Student: The target is a PH domain-containing protein from Archelosauria, possibly just one domain of it: MDEVVVKQGLLYLQQQQTFGKKWRKFWAVLYRESACSCAHLELFEGSGPPTSEKPKKAESGKKLIKLSNCVHVAEANGDTSSPKETVPFILETTDKRYLLAAESTEVANWVLTLCDLAFAVRVAACSWWWWGVM

The starting binder is a nanobody, numbered sequentially along its chain: QVQLQESGGGLVQAGGSLRLSCAASGNSDDLYVLGWYRQAPGKEREFVAGITSRGNTLYADSVKGRFTISRDNAKNTVYLQMNSLKPEDTAVYYCAGLSRPYWGQGTQVTVSS

Modelled complex:
């Protein structure tokens, strides 16, 4: 499988816990569309990339977000707290709303690349077929 | 909901400059990420530059150092300053809302040799 990684690195995801909400570290890998798969974001629990020596942990701890399911990327409310030196943002999908945070120096690259892969390619393809065929 | 109106396209000689403008209106959540894409005849549309409401920017490699994206949040207007234009920059340029996909009608930029 020839998947194309566009960006990878640390993201935080806010998750509901029994006694409140907690930011958890995930290693994020962002893939552009390829012949074998649609564009997607994989989130692996932990501070670094999964290794080939631990494939079970990588599969059991993996979250997958298809970019075709994304419907909105929004700025988090100004009152939203996030880990030190991070900037929170919202990735809304058809199924779920994810509250993510990226290091302040990386947030632009994450947000803009996610938006490009999720929205610009899909809209162009649909618009071309709609106007050119119908 | 979101409306995007481009202006500033035209015909220019190679080496010249143009400044594109995009007046945007809509809910502030829908205007968090704005950008410019372009499409040349017979080619796929490609990313040119993007900007967040906080001023963070990203550029395609083909335009780095020549193009500058900026925005005026008070006017909800995004600009693309295009310098050192080349014939390869000839395309229809689209303003895009990328927080939730919206597209302008496009403005033609033609760079003659």

Where does it sit?

Tutor: On target helix residues from Ser104 to Ala120 and neighboring strands, including Val71 to Glu75, Val87 and Phe89. Every structure and outcome here is a model's prediction, plausible but untested by experiment.

Student: The first trial makes p.Gly50Ala and p.Leu98Phe in the binder. In CDR2, Gly50 grazes target Leu112; in CDR3, Leu98 rests on target Cys115. What happens?

Tutor: The pair is computed to be highly unfavorable, with no reliable pose. The larger ring may crowd the helix, but neither mutation is tested alone. The starting design remains the baseline.

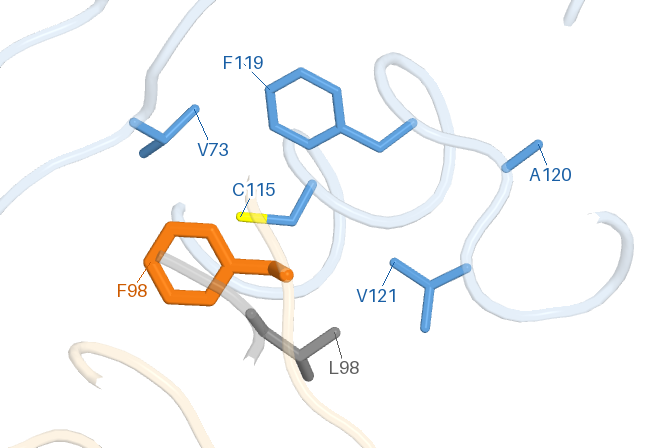
Binder p.Leu98Phe near target Cys115 and Phe119, with the old side chain gray, the new one orange and target residues blue. The close-ups each come from a single predicted structure, whose polar contacts are dashed; a bond that most other predictions lack is treated as absent in the text.

Student: What about p.Gly50Val, p.Thr52Ile, p.Ser53Gly and p.Pro101Gly? Gly50 and Thr52 meet target Leu112, Ser53 hydrogen-bonds to Glu75, and Pro101 lies against Phe119.

Tutor: This variant outperforms in silico and becomes the baseline. Val50 packs against target Leu112, and Ile52 against Ala108 and Val111. Both glycines give up contact, and binder Arg54 loses its salt bridge to Glu75. Better coverage of the hydrophobic helix may outweigh those losses.

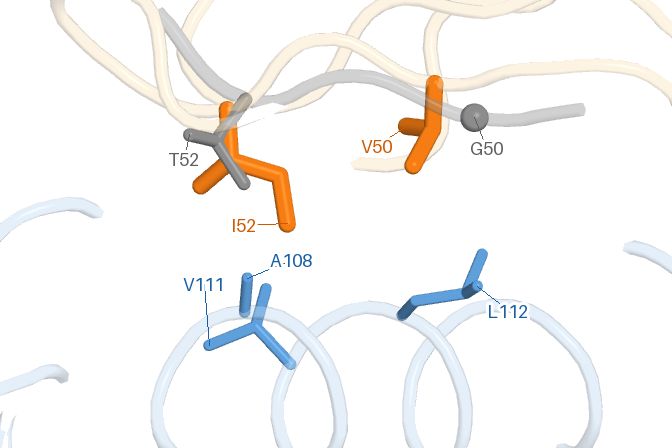
Binder p.Thr52Ile and p.Gly50Val beside target Ala108, Val111 and Leu112.

Student: And p.Asp29Asn with p.Gly101Ser? Asp29, in CDR1, has a backbone hydrogen bond with target His72, while Gly101 only brushes Phe119.

Tutor: The predicted effect is strongly negative, and no dependable pose emerges. The old contacts don't explain so large a drop.

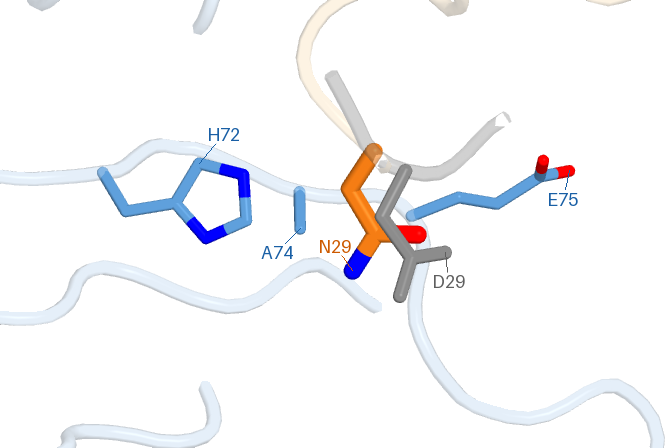
Binder p.Asp29Asn, laid onto the baseline's pose, near target His72 and Ala74.

Student: How do p.Asp29Ser and p.Val50Ala fare? Asp29 has that bond to target His72, and Val50 touches Leu112.

Tutor: The modelled interaction gets stronger, so both carry forward. Ser29 and Ala50 keep those contacts, while binder Tyr32 gains target Val111, Asn56 gains Ala108, and Arg100 bonds to Val71's backbone. Smaller side chains may let the loops settle. Since alanine fits at 50 here, Phe98 looks the likelier problem in the first trial.

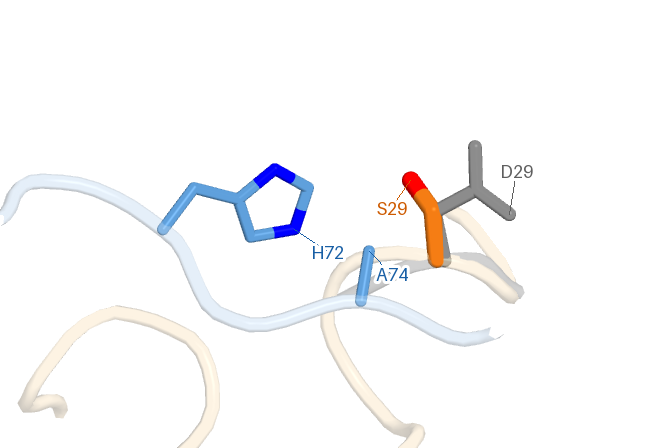
Binder p.Asp29Ser beside target His72 and Ala74.

Student: What of p.Tyr32Gly and p.Leu58Pro? Tyr32 lies on target Ala74, Glu75 and Val111, and Leu58 on Ala108, Asn109 and Leu112.

Tutor: That makes a much poorer predicted binder. Gly32 has no lasting contact, Pro58 retains only target Leu112, and the bonds from binder Ser29 to His72 and Arg100 to Val71 disappear. Stripping packing from two loops probably loosens the whole interface.

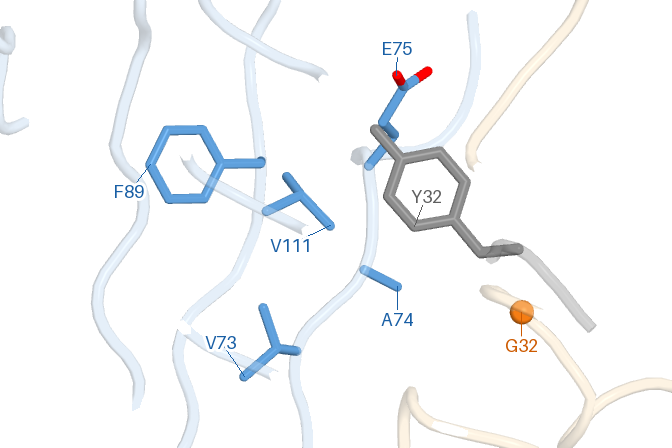
Binder p.Tyr32Gly near target Ala74, Glu75 and Val111.

Student: Consider p.Ser29Asn, p.Tyr32Leu, p.Ser99Met and p.Arg100Ile. Tyr32 packs as before; Ser29 hydrogen-bonds to target His72, Ser99 to Val73's backbone, and Arg100 to Val71 and His72.

Tutor: The set underperforms badly in silico, leaving no trustworthy pose. Met99 and Ile100 put greasy side chains along a strand held by hydrogen bonds, a plausible cause among several.

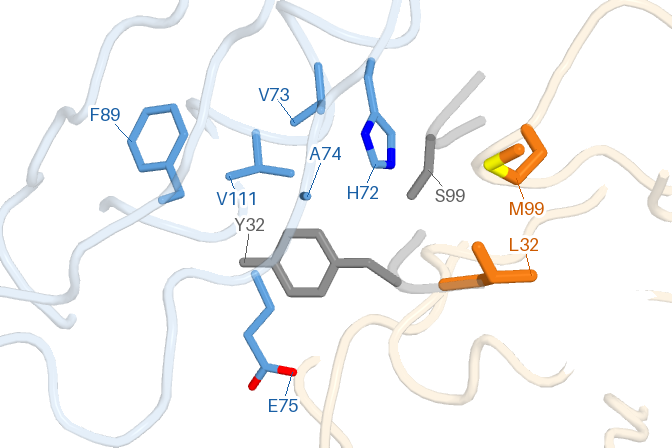
Binder p.Ser99Met and p.Tyr32Leu, laid onto the baseline's pose, near target His72, Val73 and Val111.

Student: What comes of p.Ser29Thr, p.Asp30Gly, p.Val33Phe and p.Gly101Phe? Ser29 and Asp30 bond to target His72, Val33 touches Cys115, and Gly101 skims Phe119.

Tutor: They are computed to be very unfavorable, and the model cannot place the binder with confidence. Gly30 has no side chain to offer target His72, and either new ring might be too bulky.

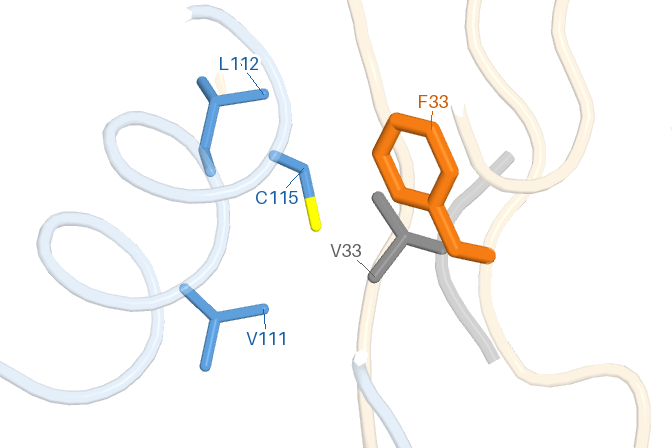
Binder p.Val33Phe, laid onto the baseline's pose, near target Val111, Leu112 and Cys115.

Student: And p.Val33Ile with p.Gly101Met, the same positions facing target Cys115 and Phe119?

Tutor: The predicted effect is sharply negative, again without a credible pose. Isoleucine adds just one carbon, so position 33 may be very tight, though Met101 could equally be responsible.

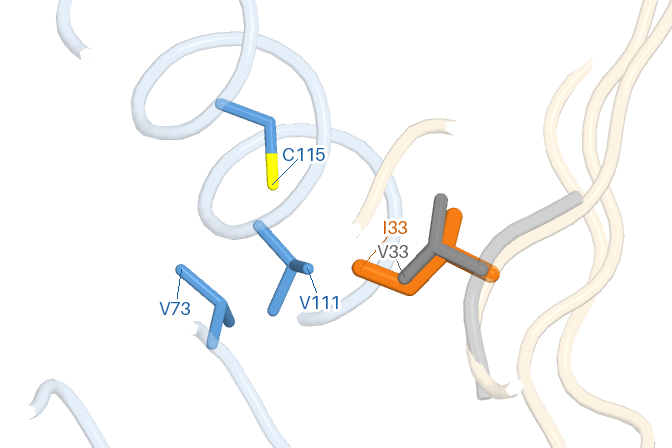
Binder p.Val33Ile near target Val73, Val111 and Cys115.

Student: What about p.Ser29Asn, p.Ala50Phe, p.Arg54Lys and p.Arg100Glu? Ser29 bonds to target His72, Ala50 touches Leu112, Arg54 grazes Glu75, and Arg100 holds Val71 and His72.

Tutor: The modelled interaction gets far weaker, with no convincing pose. Glutamate cannot donate arginine's hydrogen bond to a backbone carbonyl, and Phe50 may crowd the helix. Asn29 also recurs in losing variants, though never alone.

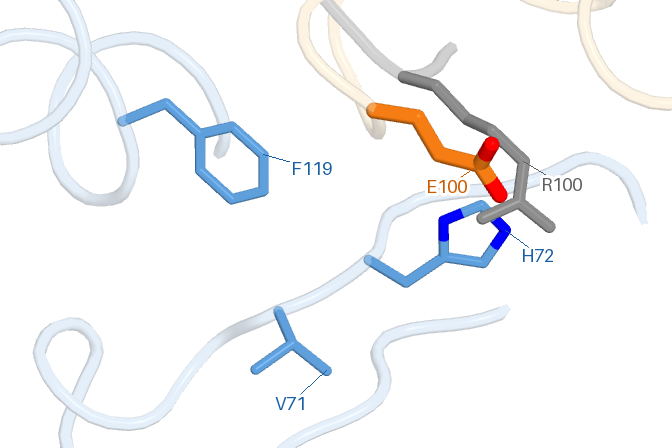
Binder p.Arg100Glu near target Val71, His72 and Phe119.

Student: How about p.Tyr32Trp and p.Ala50Gly? Tyr32 covers target Ala74, Glu75 and Val111, and Ala50 meets Leu112.

Tutor: This is a better predicted binder and the new baseline. Trp32 keeps those contacts and reaches target Phe89. Gly50 hardly touches Leu112, but binder Val33 gains Val111 and Leu112, and Ile52 trades Ala108 for Val107. The broader ring probably fills the space between strand and helix more fully, although Gly50 may contribute.

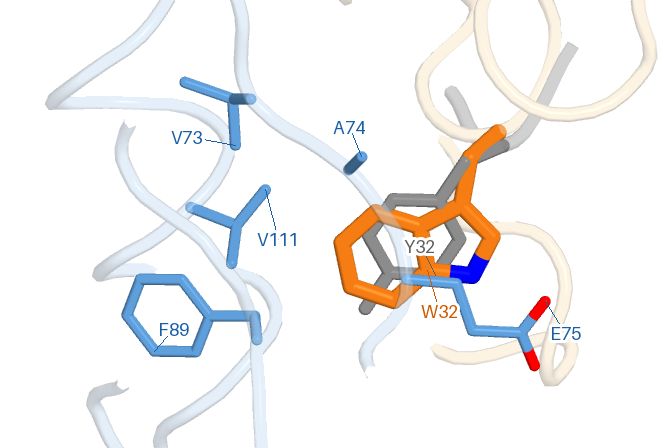
Binder p.Tyr32Trp beside target Ala74, Glu75, Phe89 and Val111.

Student: Take p.Val33Asn, p.Ile52Thr, p.Ser99Arg and p.Gly101Leu. Val33 contacts target Val111, Leu112 and Cys115; Ile52 contacts Val107 and Val111; Ser99 pairs with Val73; Gly101 brushes Phe119.

Tutor: The combination is computed to be strongly unfavorable. The binder shifts: Asn33 bonds to target Val73's backbone, Thr52 to Glu75 and Arg99 to His72, while Leu101 meets Ala120. Binder Ser29 and Asp30 release His72. The new hydrogen bonds apparently cannot replace the strand pairing at 99 and the hydrophobic fit.

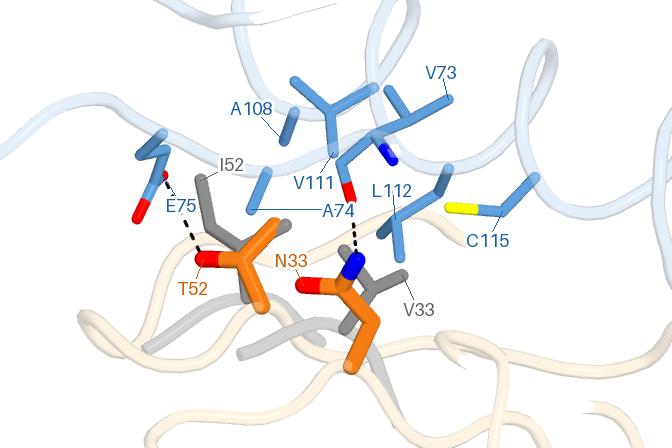
Binder p.Val33Asn and p.Ile52Thr near target Val73, Glu75, Val111 and Leu112.

Student: What do p.Val33Gly and p.Ser99Thr do, with Val33 on the target helix and Ser99 bonded to Val73?

Tutor: They underperform heavily in silico. The pose moves, Gly33 makes no stable contact, and Thr99 only skims target His72 and Phe119, without the Val73 bonds. Removing valine probably leaves a hollow against the helix.

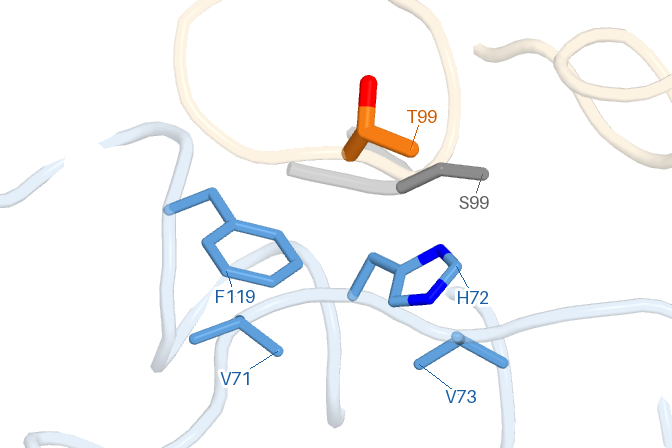
Binder p.Ser99Thr near target His72, Val73 and Phe119.

Student: And p.Ser99Thr with p.Gly101Leu, where Ser99 holds target Val73 and Gly101 grazes Phe119?

Tutor: The modelled interaction gets weaker. Thr99 keeps the backbone pairing with target Val73 but loses serine's additional hydrogen bond. Leu101 packs against Phe119 and Ala120, yet binder Ser29 and Asp30 let go of His72. The added packing seems not to repay the lost bonds.

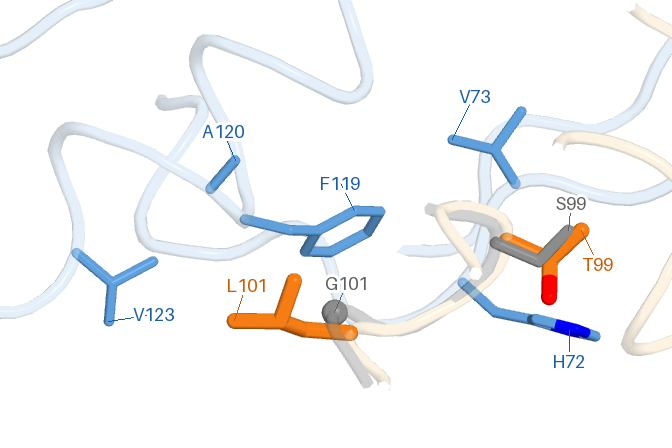
Binder p.Ser99Thr and p.Gly101Leu beside target Val73, Phe119 and Ala120.

Student: What about p.Ile51Thr and p.Gly101Ile? The old residues make only glancing contact, with target Leu112 and Phe119 respectively.

Tutor: The predicted effect is negative. Thr51 stays marginal and Ile101 lies against target Phe119 and Ala120, while binder Arg54 loses Val87 and Asn56 loses its bond to Ser104's backbone. Thr51 may unsettle CDR2, or bulk at 101 may nudge the binder.

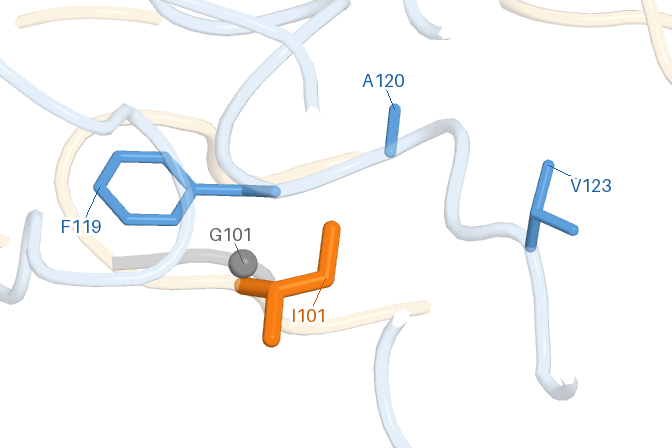
Binder p.Gly101Ile beside target Phe119 and Ala120.

Student: How do p.Trp32Arg and p.Ser99Thr fare? Trp32 spans target Ala74, Glu75, Phe89 and Val111, and Ser99 bonds to Val73.

Tutor: They give a far poorer predicted binder. Arg32 hydrogen-bonds to target Asn77 and Glu75's backbone but abandons Phe89 and Val111. Thr99 again keeps only the backbone bond to Val73, now also touching His72. A charged chain seems ill suited to the ring's hydrophobic spot.

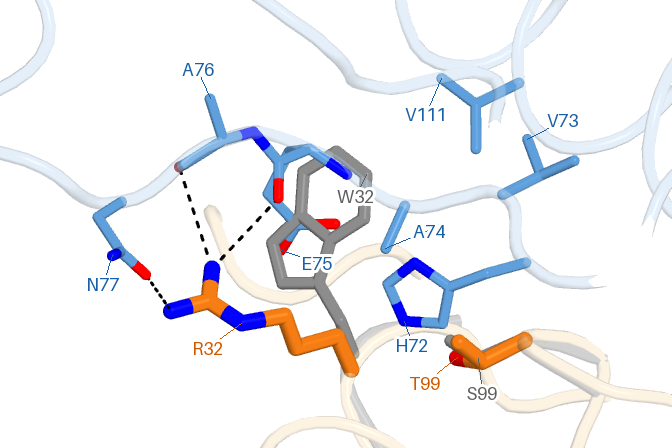
Binder p.Trp32Arg and p.Ser99Thr near target Val73, Glu75 and Asn77.

Student: Consider p.Trp32Phe, p.Asn56Tyr, p.Leu58Phe and p.Arg100Tyr. Trp32 sits as before, Asn56 meets target Ser104 and Val107, Leu58 meets Asn109 and Leu112, and Arg100 meets Val71 and His72.

Tutor: The result is computed to be highly unfavorable, with no reliable pose. Rings at 56 and 100 may disrupt the hydrogen bonds to the target backbone, but the causes can't be separated.

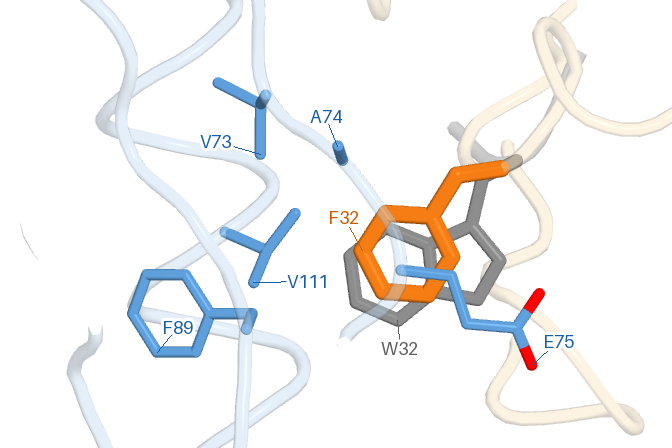
Binder p.Trp32Phe near target Ala74, Phe89 and Val111.

Student: And p.Trp32Tyr with p.Arg100Ser? Trp32 reaches target Phe89 and Val111, and Arg100 bonds to Val71 while leaning on His72.

Tutor: This pair underperforms in silico. Tyr32 keeps only target Ala74 and Glu75, and Ser100 touches His72 without bonding to Val71. Both replacements probably lack the reach.

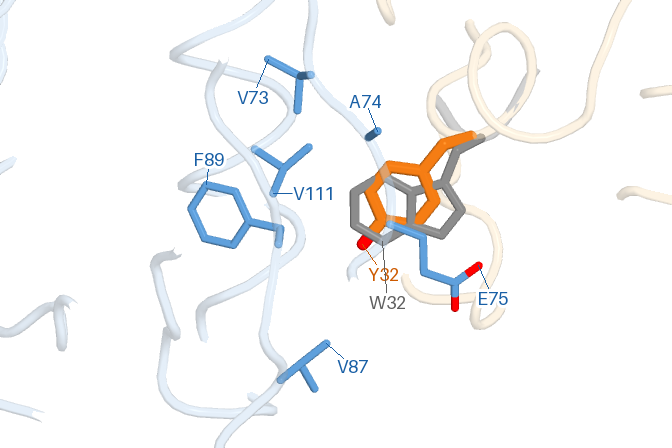
Binder p.Trp32Tyr near target Ala74, Glu75, Phe89 and Val111.

Student: What about p.Val33Arg and p.Ser99Thr? Val33 rests on target Val111, Leu112 and Cys115, and Ser99 pairs with Val73.

Tutor: The modelled interaction gets much weaker, and no dependable pose remains. Other Thr99 variants keep a pose, which points toward Arg33, a long, charged side chain facing a hydrophobic patch.

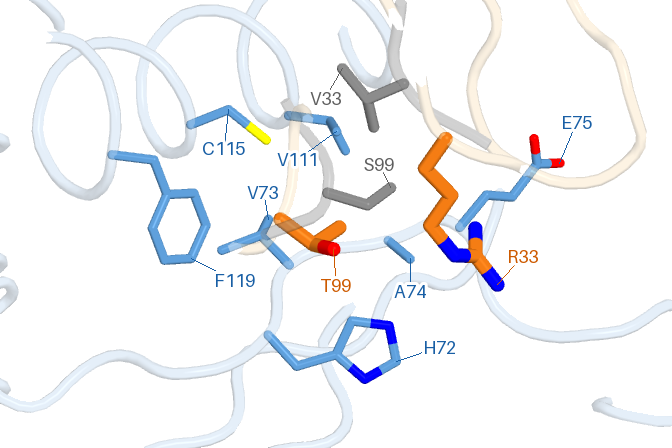
Binder p.Ser99Thr and p.Val33Arg near target Val73, Val111 and Cys115.

Student: Which design is best overall?

Tutor: The baseline from the tenth trial, a far better predicted binder than the start, with a confidently modelled interface. Its net changes are p.Asp29Ser, p.Tyr32Trp, p.Thr52Ile, p.Ser53Gly and p.Pro101Gly: QVQLQESGGGLVQAGGSLRLSCAASGNSSDLWVLGWYRQAPGKEREFVAGIIGRGNTLYADSVKGRFTISRDNAKNTVYLQMNSLKPEDTAVYYCAGLSRGYWGQGTQVTVSS

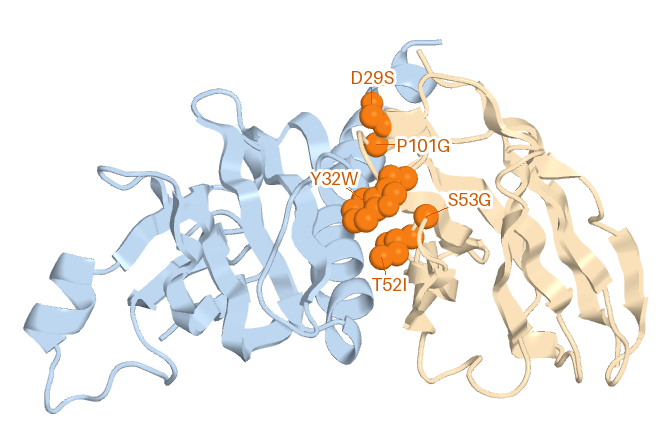
The final complex, with the target pale blue, the binder pale orange and side chains that differ from the start as orange spheres.

Student: So what does this target want from a binder?

Tutor: The predictions favor hydrophobic packing on the helix alongside hydrogen bonds to the strand. Binder position 32 suits a large aromatic, preferably tryptophan, reaching target Phe89 and Val111. Moderate aliphatic side chains, binder Val33, Ile52, Leu58 and Leu98, cover target Val107, Val111, Leu112 and Cys115.

Along the strand, they favor binder Ser29 and Asp30 at target His72, Ser99 paired with Val73, and Arg100 reaching Val71's backbone. Binder Asn56 bonds to target Ser104. The framework residues Tyr37, Arg45 and Trp103 engage target Asp116 or Ala120, though they are never varied.

Small residues suit binder positions 50 and 101. The predictions argue against replacing Val33 or Ser99, shrinking or charging position 32, and giving up hydrophobic packing for extra hydrogen bonds. Every trial combines mutations, so each single-position preference remains an inference.